The target was Cys-tRNA(Pro)/Cys-tRNA(Cys) deacylase from Actinomycetes.

Target sequence: MTRPDRSRRATPALAAVLAAGVPHEVLTYTVTEVHPGQGYGLAVARALGIDPAQMFKTLMVQGPEGQIGTAVIPVECSLELKSAAVAFGWKRSVLATPEVAERRSGSVVGGISPLGHRRPSPVALDRSAQDLEELGASIIVSAGQRGLSLRLSPADLVRLTDAMVVPLTVPV

Starting minibinder sequence: MDEFTKKLKKEFKKRMRKYGFKNEKILDIGFLYYLYYLEGDVNKEEFLKQFKKFLKNSGLPDDYAKKLAEKFLEIFEEAFKLFS

All structures and changes in binding were computational predictions, and none was checked by experiment.

## Trial 1: Phe54Leu and Phe83Leu

Two binder phenylalanines became leucine: Phe54 in helix 3, which grazed target Glu99, and Phe83 in helix 4, which grazed target Thr32, Glu33 and Val34. The pair ranked worse than the starting design, which remained the parent sequence. Neither leucine held a steady target contact, and binder Leu32 and Leu35 lost target Val108. The smaller side chains may have altered the binder's own packing.

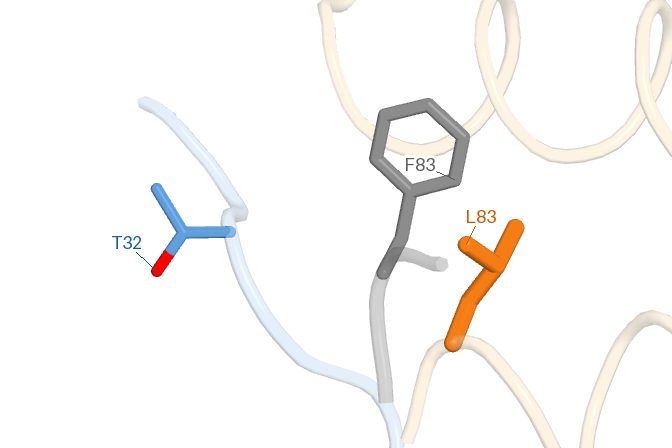
Binder Phe83Leu near target Thr32, with the old side chain gray, the new one orange and the target residue blue. Throughout, dashed lines are the polar contacts of just the one model drawn; the discussion ignores those that don't recur across predictions.

## Trial 2: Tyr36His and Ser84Ala

Binder Tyr36, in helix 2, lay against target Leu95, Pro98 and Val109 and hydrogen-bonded to the Ala96 backbone, while the binder's terminal Ser84 skimmed the target loop around Val34. The calculation disfavored replacing them with histidine and alanine. His36 kept target Pro98 and Val109 but lost Leu95 and the hydrogen bond, suggesting insufficient reach, although its effect was not isolated.

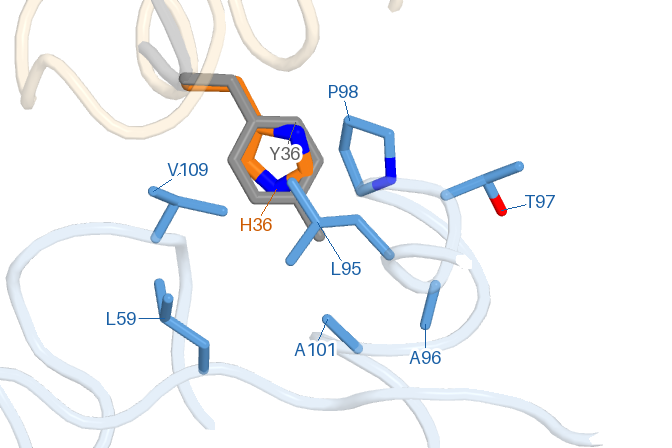
Binder Tyr36His among target Leu95, Ala96, Pro98 and Val109.

## Trial 3: Phe4Glu and Ser84Ala

Ser84Ala was paired with Phe4Glu in binder helix 1, where the ring had rested against target Val31, Thr32, Val34 and Tyr40. The modelled interface deteriorated. Glu4 only brushed target Val31, and a carboxylate was probably a poor match for this largely nonpolar patch, though Ala84 may have contributed.

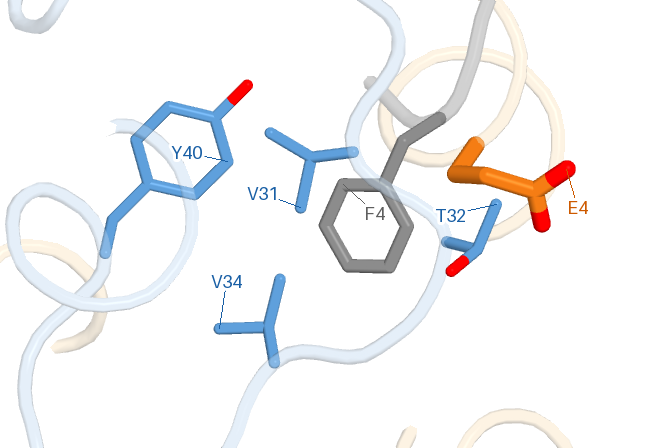
Binder Phe4Glu beside target Val31, Thr32, Val34 and Tyr40.

## Trial 4: Thr5Leu

Binder Thr5, in helix 1, touched and hydrogen-bonded to target Arg146. Leucine here was expected to enhance affinity, and it entered the parent sequence. Leu5 settled against target Tyr40, while binder Phe4 and Glu39 gained hydrogen bonds to the backbones of target Val31 and Gly41, respectively. Nonpolar contact with the aromatic ring apparently outweighed the lost hydrogen bond.

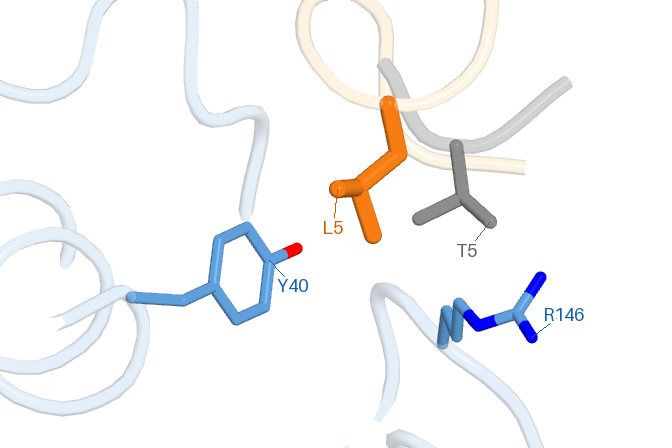
Binder Thr5Leu with target Tyr40 and Arg146.

## Trial 5: Lys6Glu and Phe83Val

Binder Lys6, in helix 1, had no lasting target contact, and Phe83 only skimmed target Glu33 and Val34. Their replacement by glutamate and valine came out ahead in the prediction, and both substitutions were carried forward. Neither new residue engaged the target steadily, so the contacts did not explain the gain.

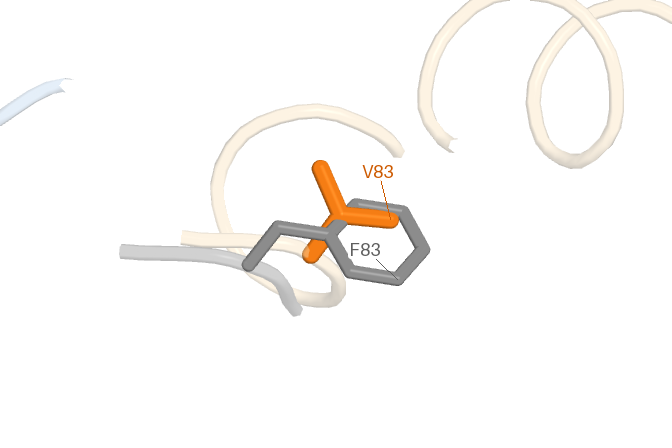
Binder Phe83Val, with no target residue close enough to be drawn.

## Trial 6: Leu32Tyr

Binder Leu32, which met target Pro98 from helix 2, became tyrosine. This ranked far worse than the parent sequence. Tyr32 reached target Val108 and Val109 as well as Pro98, but binder Tyr36 lost target Thr97. Despite its added contacts, the larger ring may have disturbed how the helix sat.

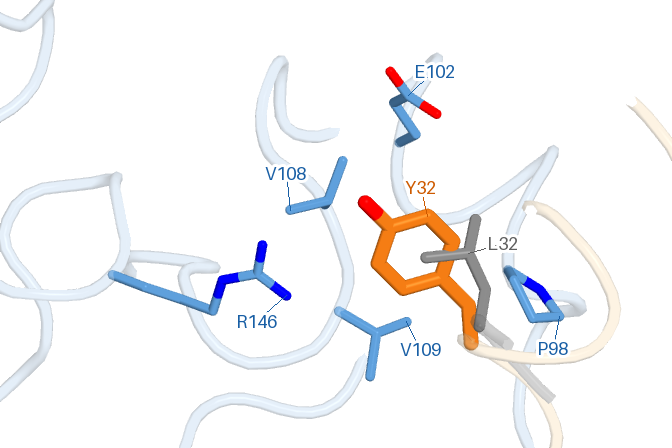
Binder Leu32Tyr near target Pro98, Val108 and Val109.

## Trial 7: Tyr36Trp

Tryptophan replaced binder Tyr36, which contacted target Leu95, Thr97, Pro98 and Val109 and bonded to the Ala96 backbone. The substitution was strongly disfavored by the calculation. Trp36 lost target Val109 and the hydrogen bond, and binder Glu39 lost its salt bridge to target Lys57. The indole probably could not reproduce the fit of tyrosine's ring and hydroxyl.

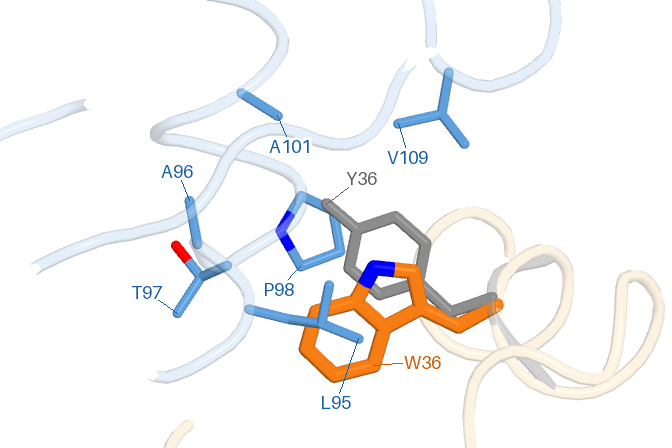
Binder Tyr36Trp with target Leu95, Ala96, Thr97, Pro98 and Val109.

## Trial 8: Leu5Val and Leu32Tyr

In the parent sequence, binder Leu5 touched target Tyr40 and Arg146, and binder Leu32 touched target Pro98. With valine and tyrosine in their places, the design fell far behind in the prediction. The shorter Val5 lost target Tyr40, and binder Tyr33 lost its hydrogen bond to target Glu99. Because Leu32Tyr alone had already fared badly, the cost of valine remained uncertain.

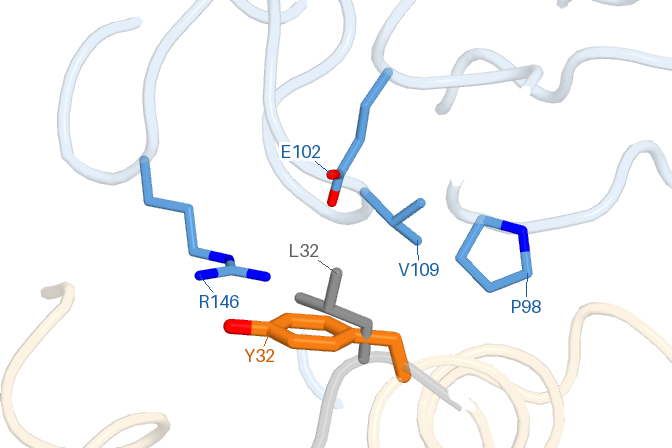
Binder Leu32Tyr beside target Pro98, Glu102 and Val109.

## Trial 9: Glu3Asp and Leu5Tyr

Both substitutions fell in binder helix 1, where Glu3 leaned on target Thr32 and Leu5 on target Tyr40 and Arg146. Together they were expected to reduce affinity. Asp3 hydrogen-bonded to the target Val31 backbone and Tyr5 kept leucine's partners, but binder Asp2 lost target Tyr40 and binder Phe4 lost target Thr32. Either substitution could have shifted the binder's N-terminus.

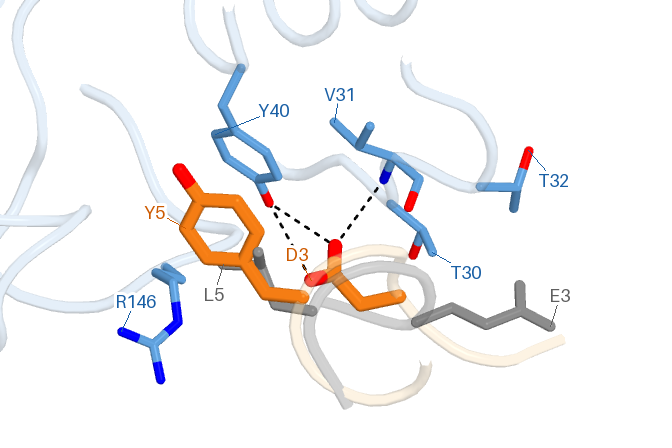
Binder Glu3Asp and Leu5Tyr with target Val31, Thr32, Tyr40 and Arg146.

## Trial 10: Phe80Tyr

A hydroxyl was added to binder Phe80, which sat in helix 4 against target Val34 and Pro36. The variant ranked worse. Tyr80 made only glancing contact with that loop, and the salt bridge from binder Glu39 to target Lys57 disappeared. The polar group may have been hard to accommodate against two nonpolar side chains.

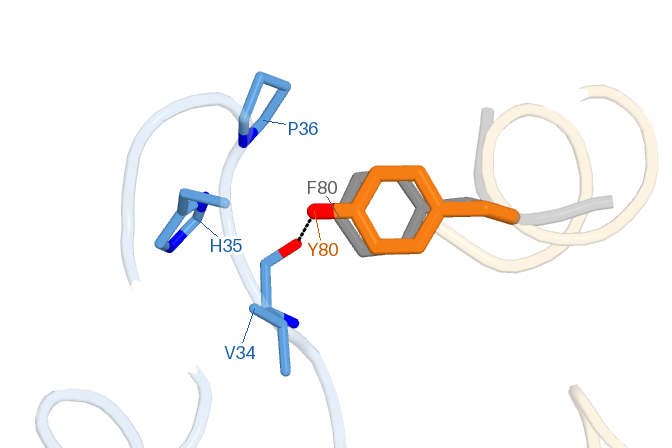
Binder Phe80Tyr next to target Val34, His35 and Pro36.

## Trial 11: Leu5Tyr and Tyr36His

Binder Leu5, against target Tyr40 and Arg146, became tyrosine, while binder Tyr36, spanning target Leu95 to Pro98 and Val109, became histidine. The modelled interface deteriorated sharply. Tyr5 retained both partners, but His36 held only target Pro98, and binder Phe4 lost its packing and backbone hydrogen bond with target Val31. Weakening two patches at once plausibly explained the large drop.

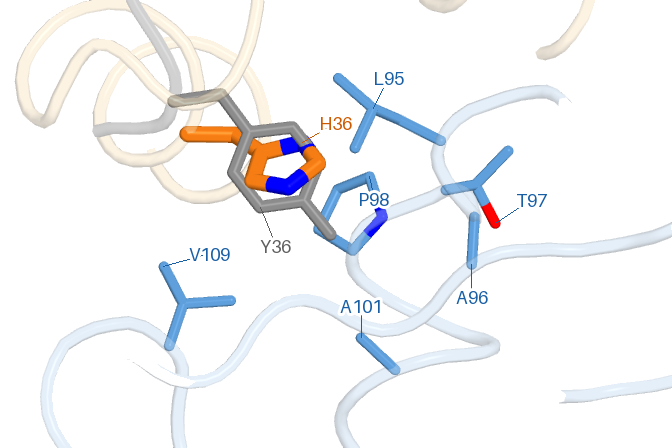
Binder Tyr36His near target Leu95, Ala96, Pro98 and Val109.

## Trial 12: Tyr36Asp

Aspartate replaced binder Tyr36, removing the ring that lay along target Leu95 to Pro98 and Val109. Affinity was expected to fall substantially. Asp36 hardly reached the patch, and binder Glu39 again lost its salt bridge with target Lys57. A short, charged side chain presumably could neither cover this surface nor reach far enough to bond with its backbone.

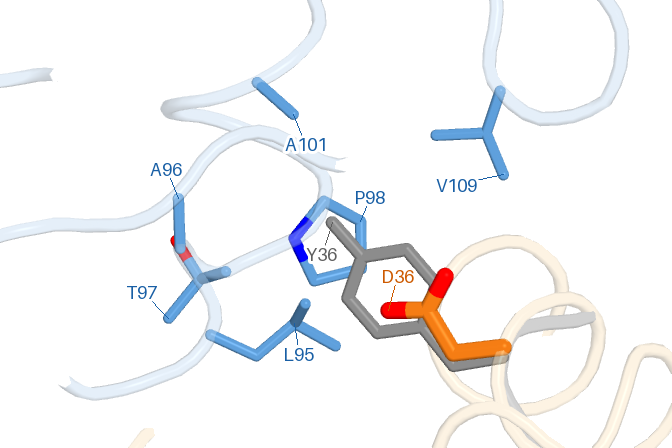
Binder Tyr36Asp with target Leu95, Ala96, Pro98 and Val109.

## Trial 13: Phe4Met and Tyr36Leu

Two binder aromatics were replaced: Phe4, which ran along target Val31 to Val34, and Tyr36, which covered the patch around target Pro98. The design ranked far worse. No reliable binding arrangement emerged, so new contacts could not be assigned. Losing both rings may have left too little to position the binder.

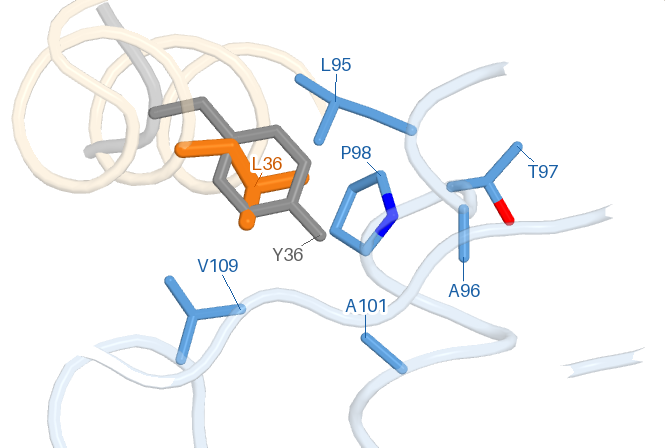
Binder Tyr36Leu shown with target Leu95, Ala96, Pro98 and Val109.

## Trial 14: Leu32Ser and Glu39Leu

In binder helix 2, Leu32 touched target Pro98, while Glu39 formed a salt bridge with target Lys57 and hydrogen-bonded to the target backbone at Tyr40 and Gly41. The calculation heavily disfavored serine and leucine here. Ser32 bonded to target Glu102 and touched Val109, while Leu39 kept only packing against target Tyr40. Loss of the carboxylate's network was a likely cause, though the substitutions were not separated.

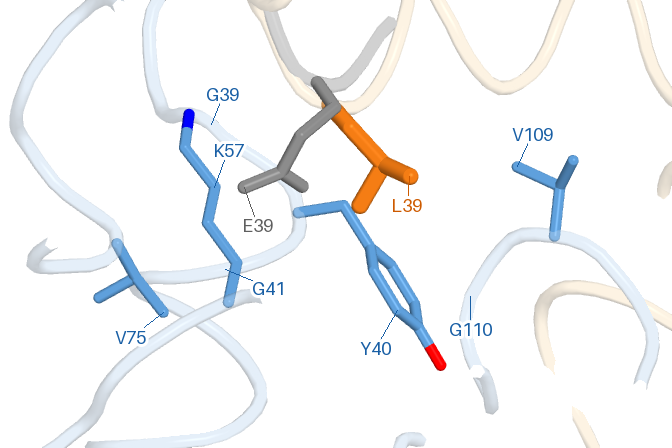
Binder Glu39Leu among target Tyr40, Gly41 and Lys57.

## Trial 15: Gln50Met and Pro61Glu

Binder Gln50, in helix 3, grazed target Leu95, and the binder's loop residue Pro61 had no persistent target contact. With methionine and glutamate the design ranked better and became the parent sequence. Met50 lightly brushed target Leu95 through Pro98, while Glu61 made no steady contact. Extra nonpolar cover may have helped, but such faint contacts did not establish which substitution mattered.

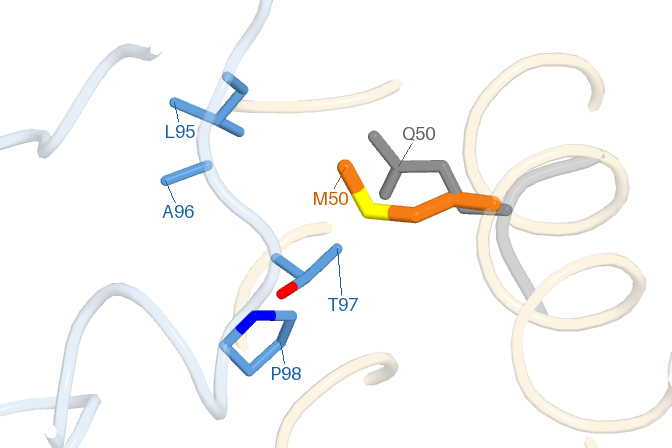
Binder Gln50Met beside target Leu95, Ala96, Thr97 and Pro98.

## Trial 16: Tyr36Leu

Leucine alone replaced binder Tyr36, which still contacted target Leu95 to Pro98 and Val109. It came out behind in the prediction. Leu36 kept target Leu95 and Pro98 but lost Thr97, Val109 and the Ala96 hydrogen bond, suggesting that hydrophobicity supplied only part of tyrosine's contribution.

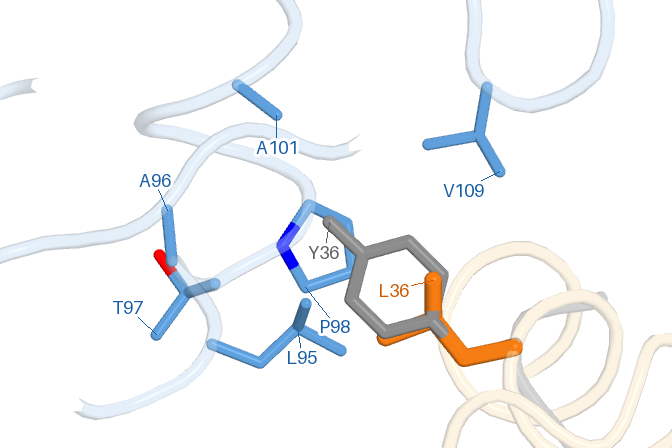
Binder Tyr36Leu near target Leu95, Ala96, Thr97, Pro98 and Val109.

## Overall result

The best design came from trial 15 and ranked far better than the start, with a confidently predicted interface. It carried Thr5Leu, Lys6Glu, Gln50Met, Pro61Glu and Phe83Val.

Final sequence: MDEFLEKLKKEFKKRMRKYGFKNEKILDIGFLYYLYYLEGDVNKEEFLKMFKKFLKNSGLEDDYAKKLAEKFLEIFEEAFKLVS

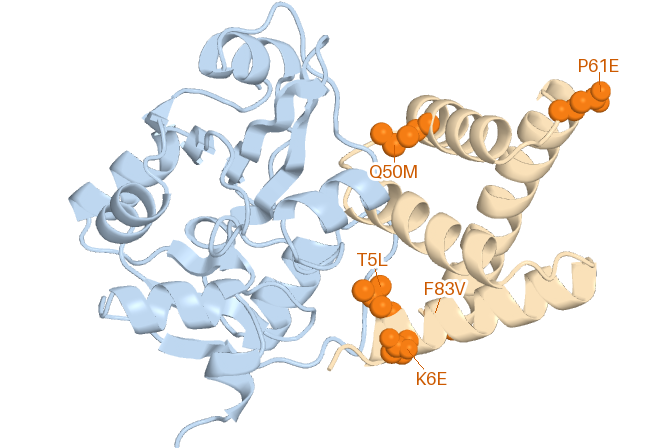
The final complex, with the target pale blue, the binder pale orange and the side chains that differ from the start as orange spheres.

## What the predictions favored

The clearest preference was for tyrosine at binder position 36, covering target Leu95, Pro98 and Val109 while bonding to the Ala96 backbone. Tryptophan, aspartate and leucine each ranked lower there, as did both designs containing histidine. The predictions also favored leucine at binder position 5, against target Tyr40, and phenylalanine at 80, against target Val34 and Pro36. Paired substitutions supported, less directly, keeping binder Phe4 along the target's Val31 to Val34 loop and binder Glu39 beside target Lys57, which also formed a salt bridge with the unaltered binder Asp41.

The calculations argued against tyrosine in place of binder Leu32 or Phe80 and, from paired substitutions only, against a negative charge at position 4 or a nonpolar residue at 39. Overall they favored closely fitted nonpolar side chains on the target's hydrophobic patches, with the backbone hydrogen bonds and the salt bridges to target Lys57 preserved.